Researcher: How does a small protein grip a surface where greasy side chains lie among charged ones? The target is alligator interleukin-18-binding protein, and the binder is an 83-residue minibinder.

Target: MCSPGADPRSAGAWLPLVLLCGCVQLCRTDASSKLLPEIIYPLKPLPRPALGANFSVSCEAKSAFRDMTIMYWLANLSFVEKLYPNGAVQEGAVRKEPTGTGVVMQRELRFKAFSNKDLNTHFMCVVKNPAGVATTTLQWQPETAAGTEGPVQDSLHS

Starting binder: MSPEEKAEIRRQLDFLIDLAELLSSPSNPNVHVYRLVAPSPEEELKKILKSFAKILREHGVEVEEGEGSVRFEFDGNEYILIV

Predicted starting complex, target first:
Amino acid sequence: MCSPGADPRSAGAWLPLVLLCGCVQLCRTDASSKLLPEIIYPLKPLPRPALGANFSVSCEAKSAFRDMTIMYWLANLSFVEKLYPNGAVQEGAVRKEPTGTGVVMQRELRFKAFSNKDLNTHFMCVVKNPAGVATTTLQWQPETAAGTEGPVQDSLHS
Amino acid sequence: MSPEEKAEIRRQLDFLIDLAELLSSPSNPNVHVYRLVAPSPEEELKKILKSFAKILREHGVEVEEGEGSVRFEFDGNEYILIV
């Protein structure tokens, strides 16, 4: 049986084991990370809706805990229905789709008539499970960056 | 109960406590009463609580389950979780 501890690099002899253990360590670290909730959408600023538009956006997330996962929206760190008691902005129902041992979840945030108040409101999706929490903030693209001078300028038609 | 099972129960209990507010413990400092206050439908919170009660029983913990409530002992403390 080989006893590589006598080699001049015990660290060198351990490097192949570290690579294999690195896979194990990666699995341990990834197992911890894989248990955290993962928000899949929204991750980037969204196109800004027109004022008055009927609009909705869905928070989408994955969790390793099929039953012990909760998802909700906050508006300025309060419940949406508290900031919008008249229902101008509402949450939809939670939808769950089992995926093997886990779940994919979604929950809509619905705007009846998108307004300047909504532009100034901080909307955040929160997803919690026993391993931890994930959040994402709803951000809007600037109107001018959306295409006043992009590749769609008429000059290309000639 | 194995250390792994105890750790798993503790993790799930901590998840529920993080969704809750502590109510006053009126007469016994080892009794912890928590009301779940997460911004989620009450029905969903009740399902989560039932799932936790099932897990506790699967690990040999005696559970008193009521309408929207769970009472049990764990690690020397008594817990009452309420929706």

Modeller: It has to cover the nonpolar groups without stranding the charges. The structures and binding effects here are all computed and may be mistaken.

Researcher: What happens to binding if we go with R11Y+F15Q+L19K+S51R?

Modeller: Predicted binding gets much weaker, with no reliable pose. In the binder's first helix, F15 lies against target M68, I70, K128, N129 and P130, while R11 rests on P130 and L19 grazes K128. S51, in the second helix, meets target D67. Polar glutamine may cover that patch poorly, and lysine could repel K128, but the edits can't be separated.

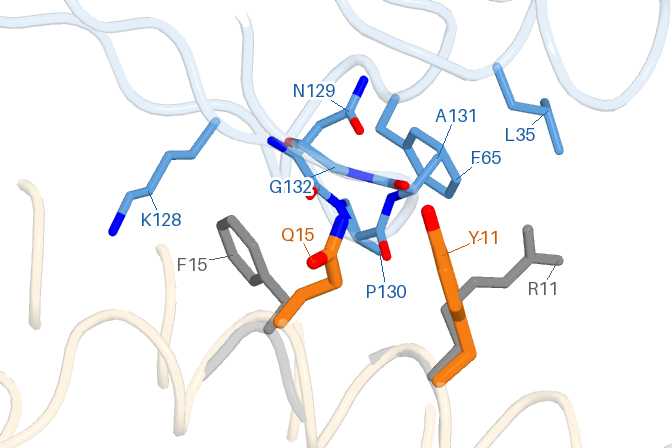
F15Q and R11Y near target K128, N129 and P130, with old side chains gray, new ones orange and target residues blue. Dashes in these pictures mark polar contacts in a single prediction; the discussion ignores those that don't recur across predictions.

Researcher: Tell me what R11N+L16M does to affinity.

Modeller: It lowers predicted affinity, and the placement becomes uncertain. Asparagine may be too short to reach target P130, while methionine is floppier than the first-helix leucine packed against target M68.

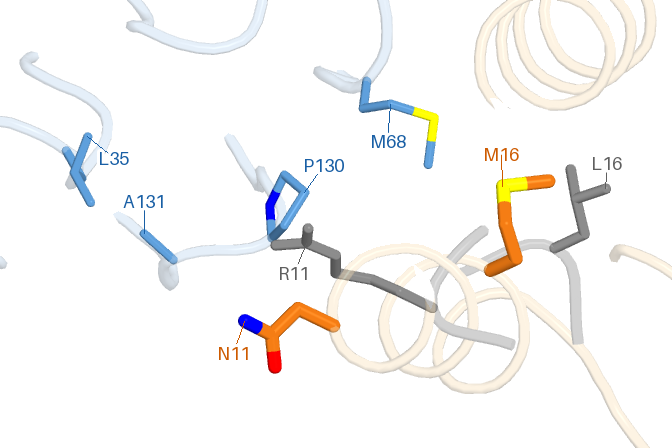
R11N and L16M near target M68 and P130.

Researcher: Is binding preserved in the L19I mutant?

Modeller: Yes, essentially preserved in the prediction. Isoleucine packs against target K128, which leucine only brushes, but that brings no clear gain, so we keep the starting design.

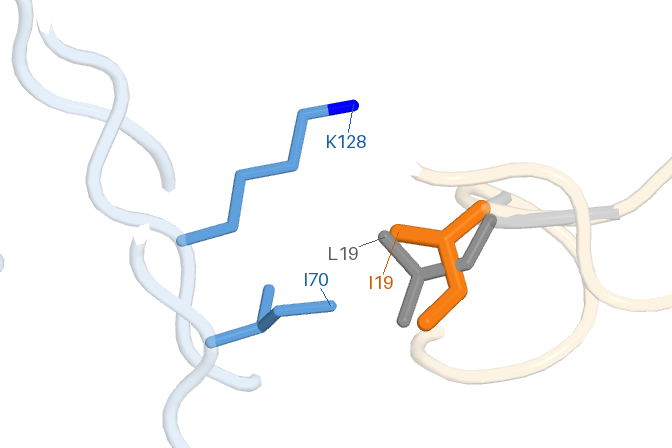
L19I beside target I70 and K128.

Researcher: Tell me whether F15L gains or loses affinity.

Modeller: It loses a great deal of predicted affinity, and no convincing pose remains. Leucine is still hydrophobic, so greasiness alone seems insufficient. The broad, flat ring is probably needed to span target M68, I70 and K128 through P130.

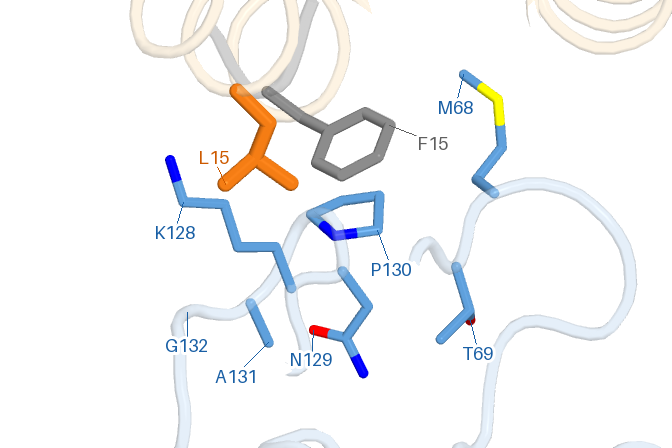
F15L among target M68, K128, N129 and P130.

Researcher: What happens with F15Y+P41A?

Modeller: Modelled binding gets weaker, without a dependable pose. Tyrosine keeps the ring but adds a hydroxyl that may lack room or a partner. Alanine could also loosen the binder loop, where P41 skims target R107.

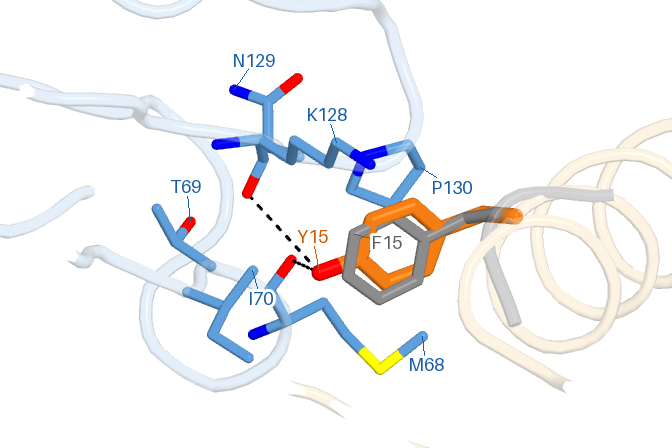
F15Y near target M68, I70 and P130.

Researcher: What does E8D+L19I+P39I+I48L do to affinity?

Modeller: It is predicted to lower it, leaving the pose unresolved. L19I alone is neutral, and first-helix E8 hardly reaches target F65. Suspicion falls more on loop residue P39, whose ring sits against target Y72 and F79, and second-helix I48, which contacts target M68.

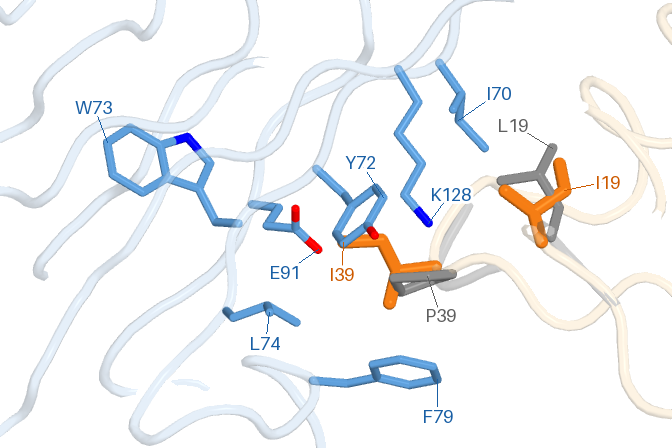
P39I and L19I near target Y72, F79 and K128.

Researcher: Does binding survive R11V+L19V+V37D+L45F?

Modeller: It's reduced in the prediction, with no settled pose. The valines shorten the side chains facing target P130 and K128. Phenylalanine adds bulk where second-helix L45 grazes target I70, and aspartate charges a loop position with no regular target contact. Any could contribute.

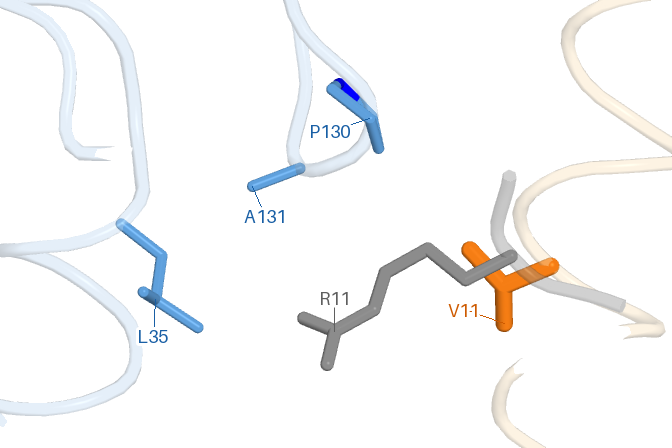
R11V near target P130 and A131.

Researcher: Does P39W+E44Q gain or lose affinity?

Modeller: It loses predicted affinity, and the docking is uncertain. Proline stiffens the loop and fits compactly against target Y72 and F79, where tryptophan may be too bulky. E44Q also removes a second-helix charge at the fringe of target V94.

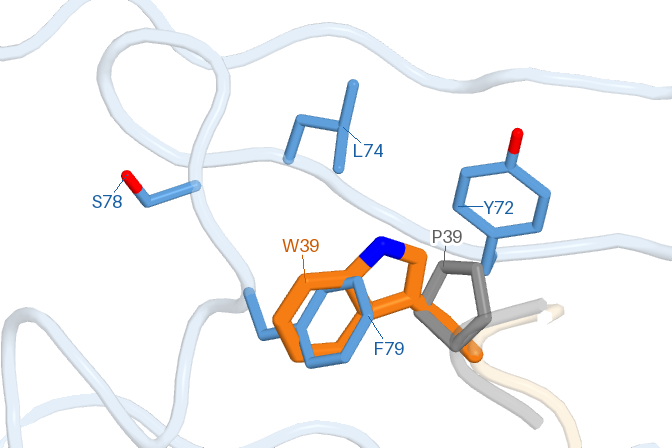
P39W near target Y72 and F79.

Researcher: What happens if we go with R11Q+F15V+P39M+I48L?

Modeller: Binding is expected to weaken, and no pose is trustworthy. The residues covering target P130, M68, Y72 and F79 change together. Losing the F15 ring and the rigid proline are plausible causes, and they could mask whatever glutamine does.

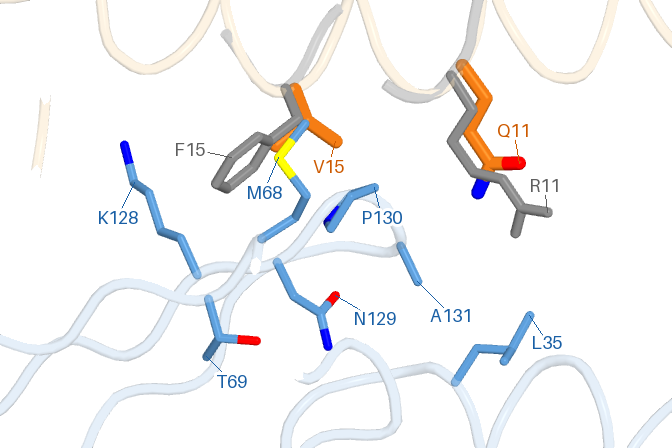
F15V and R11Q near target M68, K128 and P130.

Researcher: Tell me what S51A does to affinity.

Modeller: It lowers modelled affinity and leaves the pose in doubt. Serine sits against target D67, and alanine removes only its hydroxyl. No hydrogen bond is evident there, so the contacts don't explain the loss.

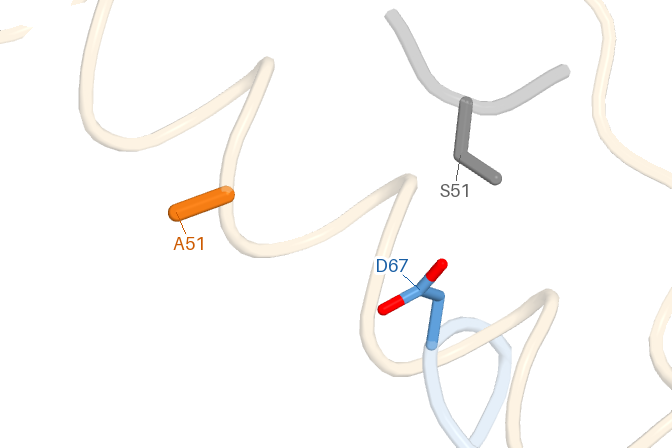
S51A beside target D67.

Researcher: Is binding preserved in E8N+R11M+A38Q+E44R?

Modeller: No, it's predicted to drop, with no clear placement. Methionine replaces the arginine on target P130, and the other positions only skim target F65, I70, F79 and V94. Polar glutamine at loop position 38 may suit I70 and F79 poorly, though three charge changes cloud the picture.

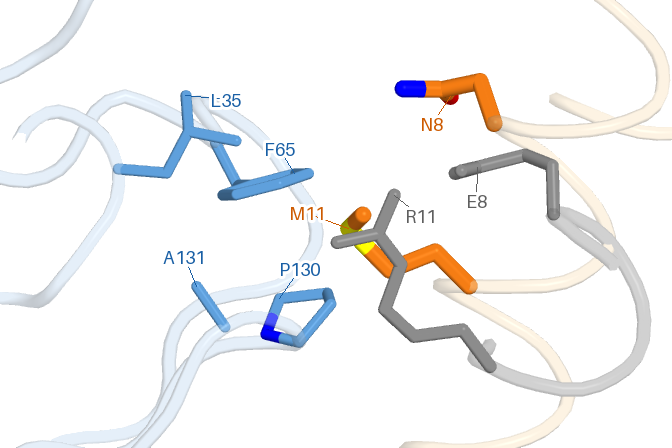
R11M and E8N near target F65 and P130.

Researcher: Does L16Y+A38G+P39R+S40G gain affinity or lose it?

Modeller: It loses affinity in the prediction, and lacks a firm pose. Two glycines and the loss of proline probably slacken the loop lying on target I70, Y72 and F79. Tyrosine may also crowd target M68.

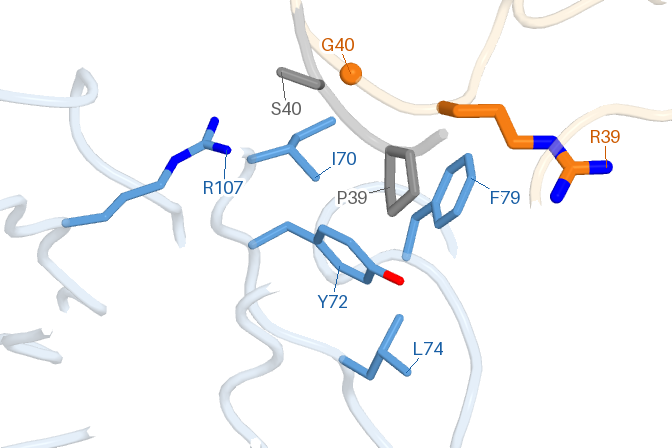
P39R and S40G near target I70, Y72 and F79.

Researcher: What happens to binding with F52L?

Modeller: Predicted binding gets weaker, and the pose becomes unreliable. This second-helix ring packs against target M68. Leucine may cover the methionine less well, or give the binder's helices less support.

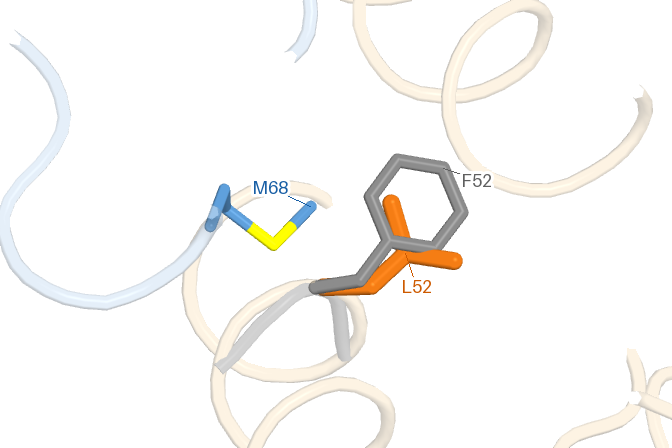
F52L beside target M68.

Researcher: What does I55S do to affinity?

Modeller: It raises predicted affinity, making this the best design so far. Second-helix I55 has no lasting target contact, whereas serine lightly touches target M68, and binder I48 loses its packing on M68. A smaller residue may let the helix settle differently, but the contacts don't really explain the gain.

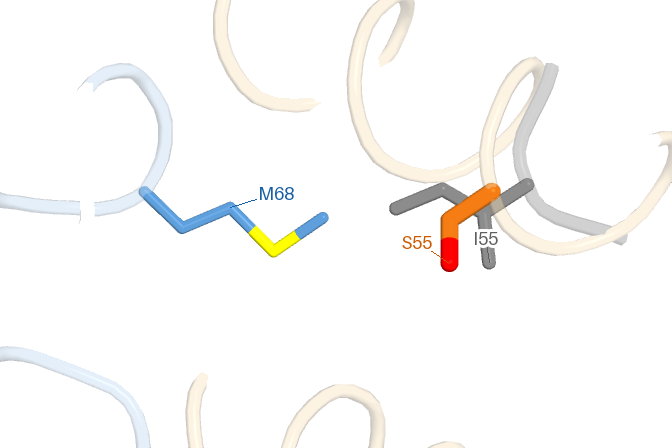
I55S near target M68.

Researcher: Is binding preserved when we add R11Q+A38V?

Modeller: Preserved and improved, by prediction, so both edits carry forward. R11 only grazes target P130 in the I55S design, while glutamine packs against it. Valine turns alanine's glancing contact with target I70 into packing on I70 and Y72, as suits a larger nonpolar group. Either edit, or both, could be responsible.

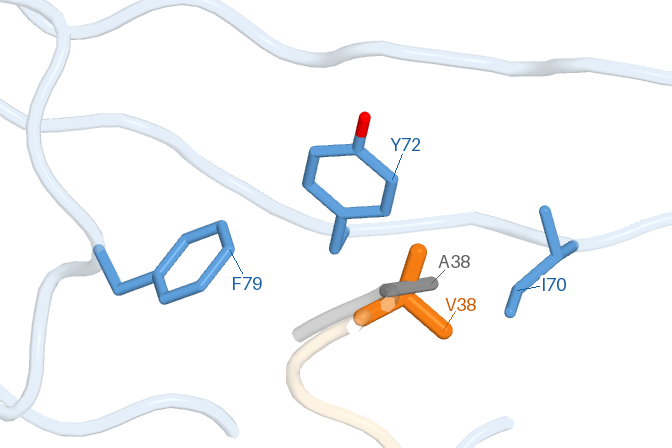
A38V near target I70, Y72 and F79.

Researcher: Tell me whether adding D14N+L19I+K46I+S51A gains or loses affinity.

Modeller: It gains predicted affinity and becomes the best design so far. A51 keeps serine's contact with target D67 and adds M68. I19 trades leucine's packing on target I70 for light touches on I70 and K128. Helix positions 14 and 46 lose their charges, with no steady target contact before or after. On the starting design S51A hurts and L19I is neutral, so the gain may depend on the new background or on the other two edits.

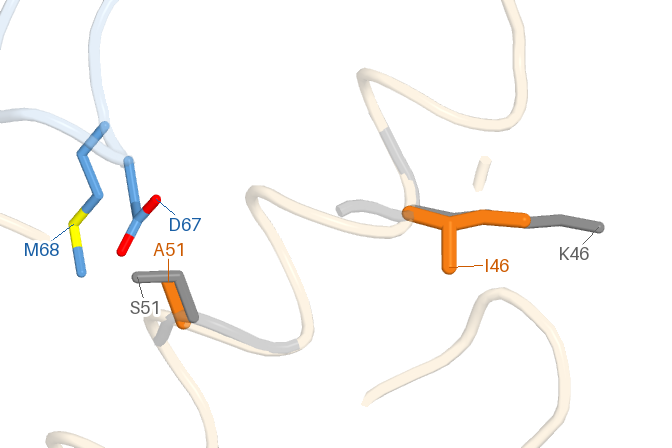
S51A and K46I, with target D67 and M68.

Researcher: What happens if we add F15W+D18L+L45A+F52L?

Modeller: Predicted binding gets far weaker, with no credible pose, so these edits are dropped. Leucine can't make the salt bridge from first-helix D18 to target K128, and tryptophan may overfill the F15 site. L45 and F52 only brush target I70 and M68 here, but shrinking them could disturb the binder's own packing.

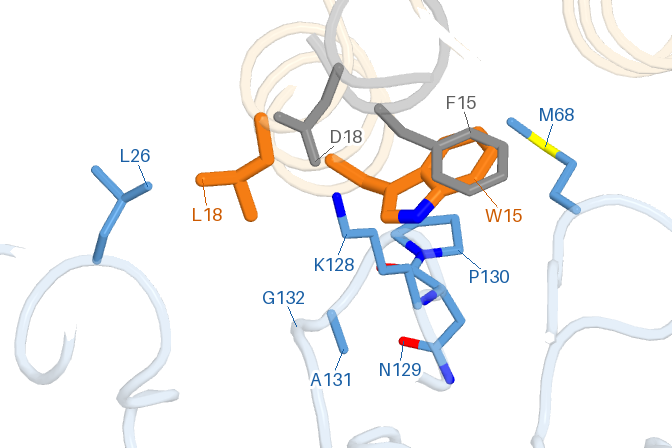
F15W and D18L near target M68, K128 and P130.

Researcher: Which design is best overall?

Modeller: The one carrying R11Q+D14N+L19I+A38V+K46I+S51A+I55S. It is predicted to bind far better than the start, with a confidently modelled interface.

Final binder: MSPEEKAEIRQQLNFLIDIAELLSSPSNPNVHVYRLVVPSPEEELIKILKAFAKSLREHGVEVEEGEGSVRFEFDGNEYILIV

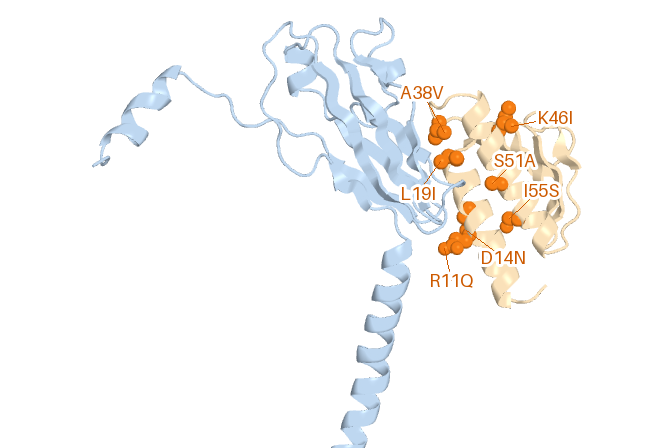
The final complex, with the target pale blue, the binder pale orange and the changed side chains as orange spheres.

Researcher: So what does this target want from a binder?

Modeller: The predictions favor phenylalanine at binder position 15, spanning target M68, I70 and K128 through P130, with D18 alongside to pair with K128. Q11 packs on target P130 and hydrogen bonds to its backbone, while Q12 contacts target M68 and P130.

In the loop, they favor compact nonpolar residues: V38 against target I70 and Y72, and P39 against Y72 and F79, its backbone hydrogen bonding to target R107. On the second helix, E44 meets target V94, I48 meets I70, and small A51 meets D67 and M68. Serine is favored over isoleucine at 55.

They argue against replacing F15 or shrinking F52 and, less directly because those edits come in groups, against losing P39 or D18. They also caution against assuming that an edit such as S51A behaves alike in every background.